# Tuning a minibinder against an archaeal transcription elongation factor

The starting design was a 91-residue helical minibinder, modelled with its third helix lying across the strands and loops of a transcription elongation factor from a Candidatus Bathyarchaeota archaeon.

Target sequence (possibly one domain of the protein): MGRRKRRRKIIVRKRTLPKVFTCPRCGAKSVVVKISKGPSGRLARVMCGHCGLSAEIPIGPVHKEVDAYCKFADMVYAGEIG

Starting binder: PEEEVVEIIRILFGSREEIREFAEQFREAAEEGEEEGIIFFRILRWLFKEELAEEIGLSEEEIDRKFDRLEEFIREYGALEILRIIERYLQ

The two are predicted to dock like this:
Amino acid sequence: MGRRKRRRKIIVRKRTLPKVFTCPRCGAKSVVVKISKGPSGRLARVMCGHCGLSAEIPIGPVHKEVDAYCKFADMVYAGEIG
Amino acid sequence: PEEEVVEIIRILFGSREEIREFAEQFREAAEEGEEEGIIFFRILRWLFKEELAEEIGLSEEEIDRKFDRLEEFIREYGALEILRIIERYLQ
């Protein structure tokens, strides 16, 4: 019928939300973390889906989403972002 | 307005199976309230906009407009109405 496509249309990629944390500024349960590998190591992007507060936080090789969130919250409490 | 929502959902998710799984995840947010439904879509957009644009073959701006339309719909009709529309489509 047709040739095999180069993309895998049949394979459904599930879009599952990661853990959601409480925003230290607005209090909504709306903060998510996305970790990526950059030229200078690992970078955590953190964003509140309610108030829009966000940051990019360098993290260590064994740090997880919760570690990035804790740094984000500490920075907000210290007045470094917000 | 229902037809527009169905079209957007089909474009963003494609398969009926993927739409069903989305609806299962969205249900908790929609049942909590209008604001929670909007937050759900803002998070989904932020996490997946680039992947969706590439998979679908649209620009990121076009993906943004589709999510904006869903948020506008929620503000006017509520998050539960999106869920009802999806459930009718899947019947």
């Amino acid at each position: 019928m047709g040739r095999r496509k180069r993309r895998r249309k049949i394979i459904v990629r599930k879009r599952t939300l990661p853990k959601v944390f409480t925003c230290p500024r607005c209090g909504a349960k709306s903060v998510v973390v996305k970790i990526s590998k950059g030229p200078s190591g690992r970078l955590a992007r953190v964003m509140c889906g309610h108030c829009g507060l966000s940051a990019e936080i360098p993290i260590g090789p064994v740090h997880k989403e919760v570690d990035a969130y804790c740094k984000f919250a500490d920075m907000v409490y210290a007045g470094e972002i917000g | 307005p229902e037809e527009e929502v169905v079209e957007i959902i089909r474009i963003l998710f494609g398969s009926r199976e993927e739409i069903r799984e989305f609806a299962e995840q969205f249900r908790e947010a929609a049942e909590e309230g209008e604001e929670e439904g909007i937050i759900f879509f803002r998070i989904l957009r932020w996490l997946f906009k680039e992947e969706l644009a590439e998979e679908i073959g649209l620009s990121e701006e076009e993906i943004d407009r589709k999510f904006d339309r869903l948020e506008e719909f929620i503000r006017e009709y509520g998050a539960l109405e999106i869920l009802r529309i999806i459930e009718r489509y899947l019947q």

Every structure and binding outcome here was computed rather than measured.

On binder helix 3, I39, I43 and W46 covered a patch that included target S30, V32, M47 and G49, while binder E35 hydrogen-bonded to target H50. Binder F40, L47 and F48 rested against a long, basic target loop, whose R13 and R15 formed salt bridges with binder E55. From helix 2, E21 touched target K14 and Q25 hydrogen-bonded to the loop's backbone.

Each mutant was made from the incumbent, the best design so far, and compared with it. All substitutions were in the binder.

## 1. I39G/E55D

I39G/E55D greatly weakened predicted binding. Binder I39 had covered target S30, G49 and H50, whereas glycine only grazed G49, and the hydrogen bond from binder E35 disappeared. Binder D55 lost both arginine salt bridges and merely brushed target K9 and I11. Two separate contact sites suffered together, so the blame could not be divided.

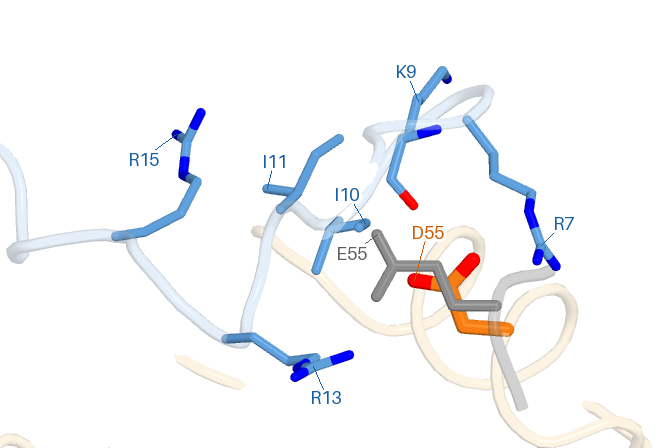
E55D is shown near target R13 and R15, with the old side chain gray, the new one orange and target residues blue. Only one of the repeated predictions is pictured each time, with dashes for its possible hydrogen bonds; a bond that most other predictions lack is treated as absent in the text.

## 2. W46Y/F48W

The W46Y/F48W mutant was expected to bind less tightly than the incumbent. In a shifted pose, binder Y46 kept target V32, R45 and M47 but lost K34, while binder W48 still met only target R15. Keeping both positions aromatic was not enough, perhaps because ring size and shape mattered.

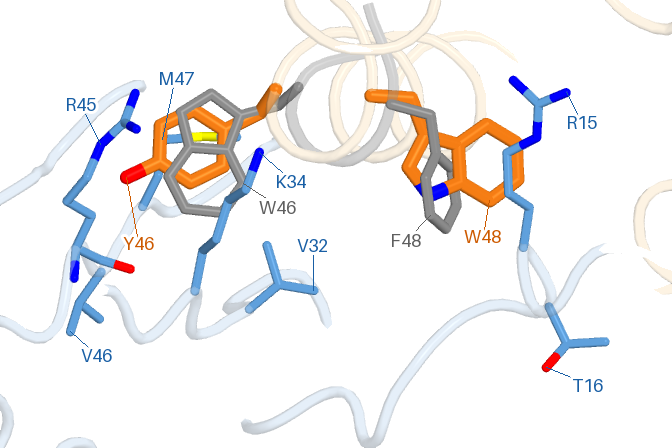
W46Y/F48W is shown with target R15, V32, K34, R45 and M47.

## 3. L52E/E55L

For L52E/E55L, predicted affinity declined. Leucine cannot form salt bridges, and binder position 55 gave up target R13 and R15. Binder E52 found target I10 and the pose moved, adding salt bridges to target K34 and R45 but separating binder F48 from target R15. The gains apparently did not repay the looser hold on the loop.

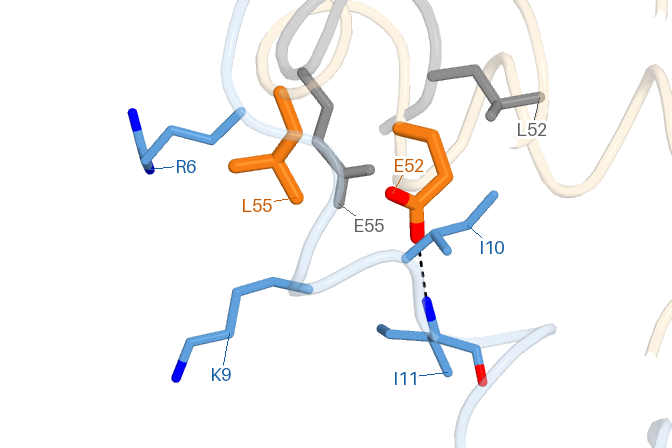
L52E/E55L is shown near target R6, K9, I10 and I11, with the old binder laid onto the new pose.

## 4. F48M/E55D

F48M/E55D was predicted to make a far poorer binder. The pose shifted, and methionine settled on target V12 instead of R15, while binder D55 made no salt bridges. A flat ring can lie along an arginine side chain, an arrangement that flexible methionine may have failed to reproduce.

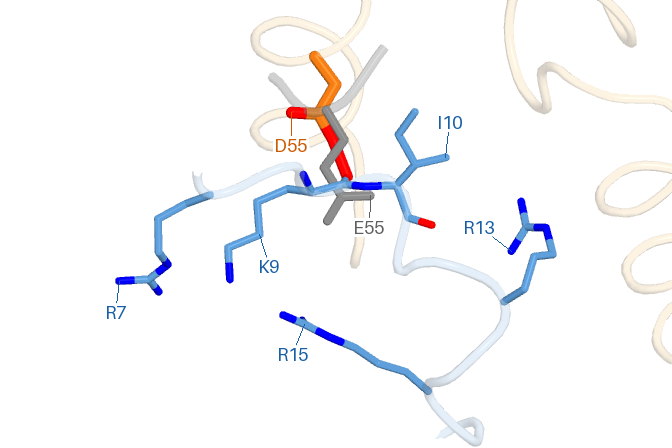
E55D is shown with target K9, R13 and R15.

## 5. I39Q/E55W

The computed verdict on I39Q/E55W was strongly unfavorable. The binder could not be placed reliably, so there were no new contacts to interpret. Chemically, the pair made a hydrophobic packing residue polar and removed the charge facing target R13 and R15, and either could have hurt.

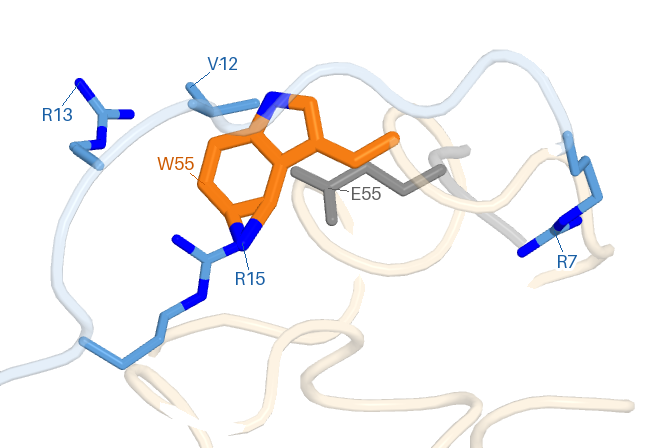
E55W is shown with target V12, R13 and R15.

## 6. W46M/F48R

With W46M/F48R, modelled binding deteriorated sharply. Again, no trustworthy pose emerged. Plausible causes were the loss of the broad indole over target V32, K34, R45 and M47, and a new positive charge beside target R15. The starting design remained the incumbent.

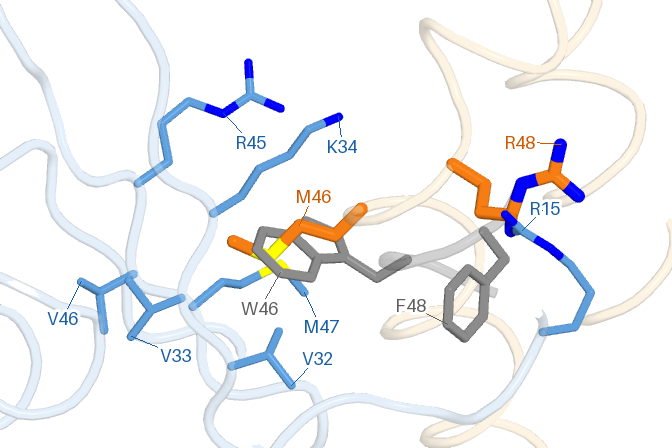
W46M/F48R is shown with target R15, V32, K34, R45 and M47.

## 7. F26L/L47Y

F26L/L47Y strengthened predicted binding and became the incumbent. Binder Y47 kept leucine's contact with target P18 and its backbone hydrogen bond to target K34, and now also packed against that lysine. Nearby, binder E50 gained salt bridges to target K34 and R45, and binder E51 gained one to target K34.

The larger ring may have steadied the lysine beside those acids. Position 26, on binder helix 2, had no consistent target contact before or after, though an indirect contribution could not be excluded.

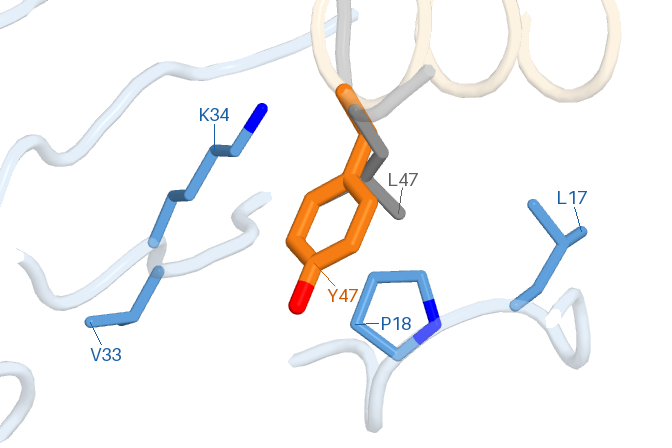
L47Y is shown with target L17, P18, V33 and K34.

## 8. E21D/E55D

The E21D/E55D mutant was expected to bind more tightly than the incumbent, and both substitutions were carried forward. Binder E21 had no longer been making steady contact, and D21 restored the packing against target K14. Binder E55 had bridged only to target R15, whereas D55 engaged both target R13 and R15. Binder I43 and F48 also reached target L17.

Shorter acids may have let the loop sit closer. E55D had already appeared in two losing mutants, so its effect may have depended on, or been outweighed by, the other changes.

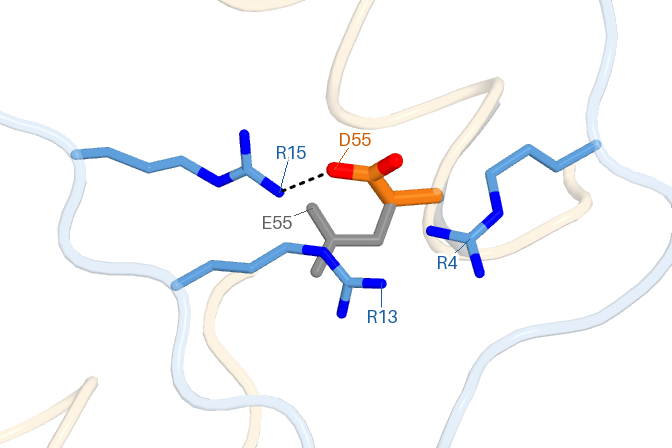
E55D is shown with target R4, R13 and R15, with the old binder laid onto the new pose.

## 9. E28D/I39G

Predicted affinity fell with E28D/I39G. Neither acid at position 28, on binder helix 2, held a target contact. Glycine only skimmed target S30, G49 and H50, and binder E35 again lost its hydrogen bond. The missing isoleucine was the likelier cause, and new contacts with target T16, A28 and K29 did not compensate.

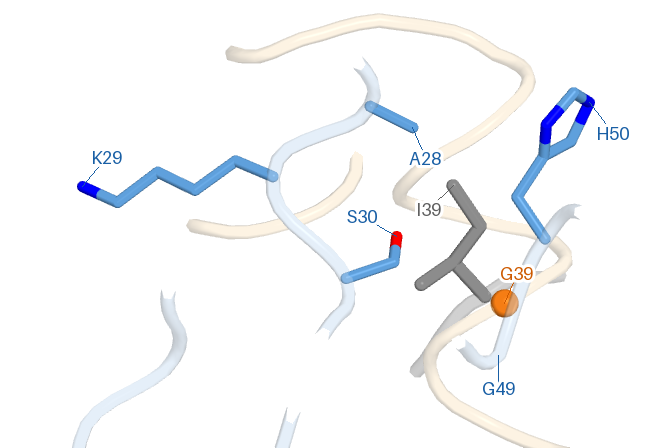
I39G is shown with target S30, G49 and H50.

## 10. E3D/F48M

E3D/F48M was predicted to give a poorer binder. Position 3, on binder helix 1, stayed off the interface. Binder F48 had spanned target R15, T16 and L17, but methionine moved to target V12 and R13. The pose shifted, and binder D21 and Q25 each lost a loop contact. As in mutant 4, phenylalanine seemed to help keep the loop aligned.

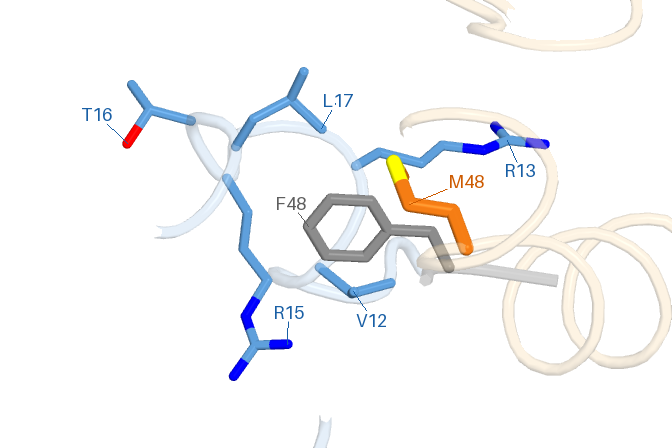
F48M is shown with target V12, R13, R15, T16 and L17.

## 11. A29V/I43A

For A29V/I43A, the modelled verdict was strongly unfavorable. Binder I43 had touched target L17 and V20 in the loop and S30 and V32 in a strand, and alanine retained only V32. The binder shifted, and its E18 lost target V12 and R13. Binder position 29 made no steady contact either way, which pointed toward the lost packing between loop and strand.

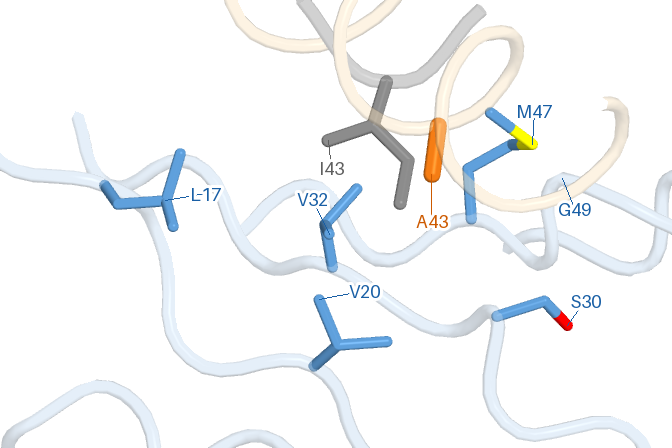
I43A is shown with target L17, V20, S30 and V32.

## 12. E18V/I43A

E18V/I43A greatly weakened predicted binding. This time alanine kept only target S30. On binder helix 2, valine could not replace the hydrogen bond from E18 to the backbone of target R13, and it met target L17 in a displaced pose. Both substitutions removed contacts, so both may have contributed.

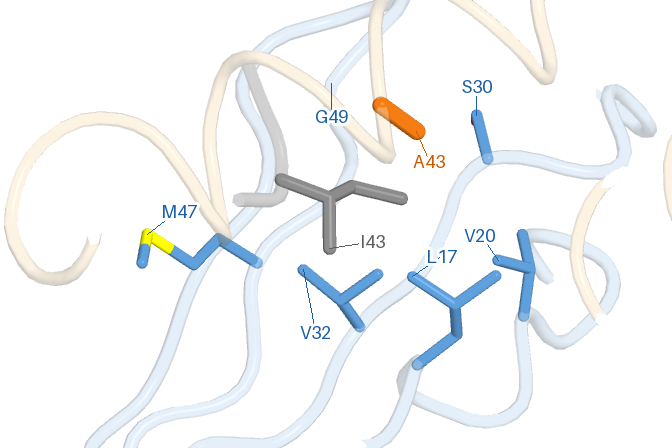
I43A is shown among target L17, V20, S30, V32 and M47.

## 13. I39G/I56L

The I39G/I56L mutant was expected to bind far less tightly than the incumbent. Glycine left only glancing contact with target G49 and H50, the pose moved, and binder E18 let go of the loop. Binder position 56 had no steady target contact with either side chain, so its contacts did not explain why the loss exceeded that of mutant 9.

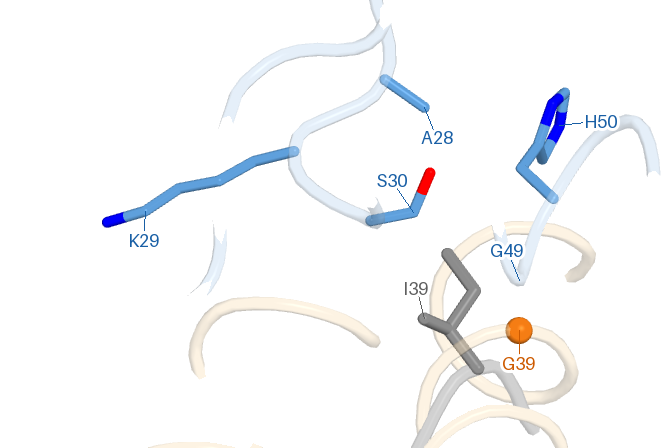
I39G is shown beside target K29, S30, G49 and H50.

## 14. I43A/I56L

Computed affinity dropped steeply with I43A/I56L. Alanine again held only target V32, the pose shifted, and binder E18 lost its loop contacts, while binder L56 stayed off the target. I43A had now fared badly with three different partners, making it the probable common cause, although it was never tested alone.

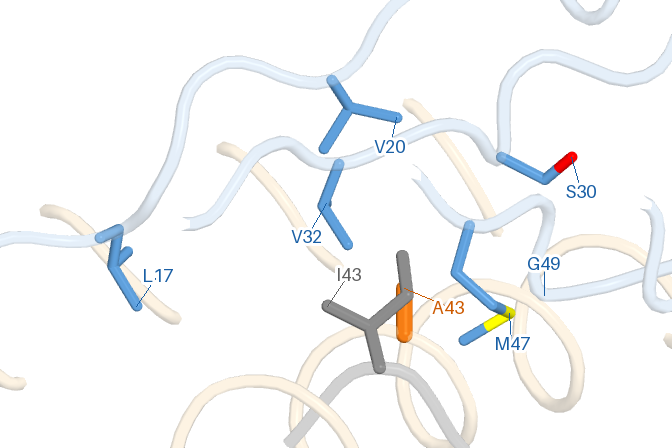
I43A is shown against target L17, V20, S30 and V32.

## 15. G14E/D55Y

G14E/D55Y was predicted to make a much poorer binder. Tyrosine packed against and hydrogen-bonded to target R13, but the salt bridges to target R13 and R15 vanished, as did binder E18's loop contacts. The new E14, in a binder loop, only brushed target R8. Lost charge pairing was a likely cause, though replacing a loop glycine could also have strained the binder.

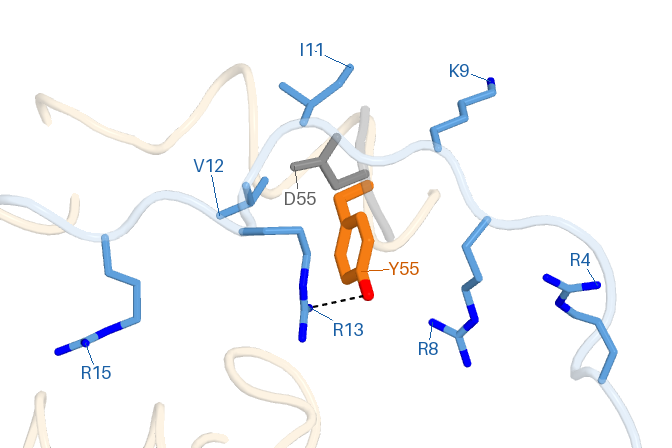
D55Y is shown with target V12, R13 and R15.

## 16. E3D/I39G

With E3D/I39G, modelled binding deteriorated. Binder D3 made no steady contact, and glycine scarcely reached target G49. In the shifted pose, binder E36 picked up target K29, but contacts with target K14, R15 and L17 were lost. Removing the isoleucine again appeared to unsettle the interface beyond its own patch.

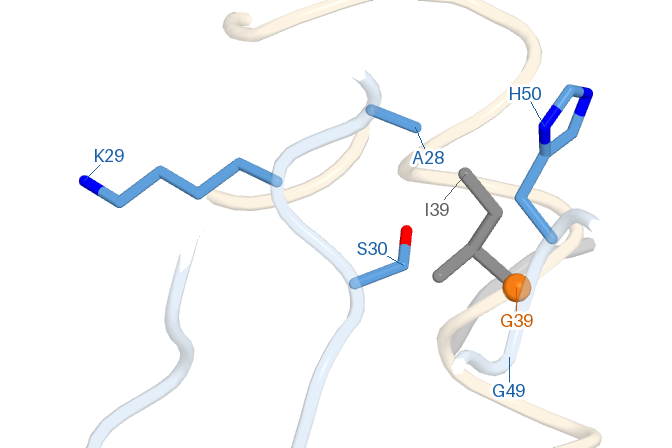
I39G is shown with target A28, K29, S30, G49 and H50.

## The final design and what this target wants

The best design was mutant 8, carrying E21D/F26L/L47Y/E55D. It was predicted to bind far better than the start, with a confidently modelled interface.

Final binder: PEEEVVEIIRILFGSREEIRDFAEQLREAAEEGEEEGIIFFRILRWYFKEELAEDIGLSEEEIDRKFDRLEEFIREYGALEILRIIERYLQ

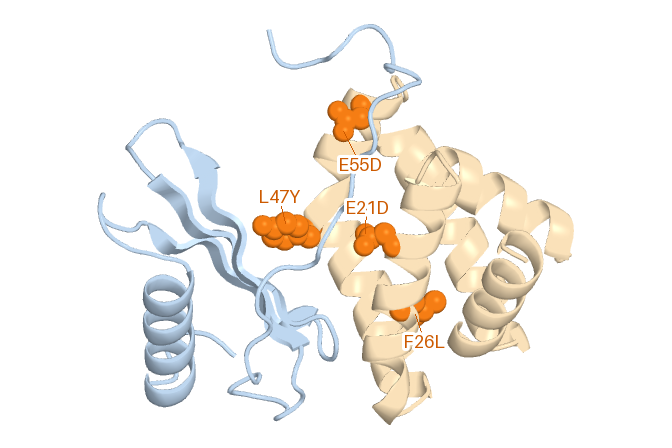
The final complex is shown with the target pale blue, the binder pale orange and the E21D/F26L/L47Y/E55D side chains as orange spheres.

The predictions favored a bulky hydrophobic face on binder helix 3. Isoleucine at 39 covered target S30, G49 and H50, and isoleucine at 43 joined the target's loop and strand. Tryptophan at 46 lay across the strands, tyrosine at 47 met target P18 and K34, and phenylalanine at 48 followed target R15 to L17.

Around that face, they favored acids matched to the target's basic residues: binder D55 for target R13 and R15, binder E50 for target K34 and R45, binder E51 for target K34, and binder D21 beside target K14. Binder E18 and Q25 supplied hydrogen bonds to the target loop's backbone, and binder E35 supplied one to target H50.

They disfavored mutants that shrank binder I39 or I43, made position 39 polar, replaced W46 or F48, or removed the charge at 55. Because every substitution was tested in a pair, these preferences remained inferences, best supported where the same change lost with several different partners.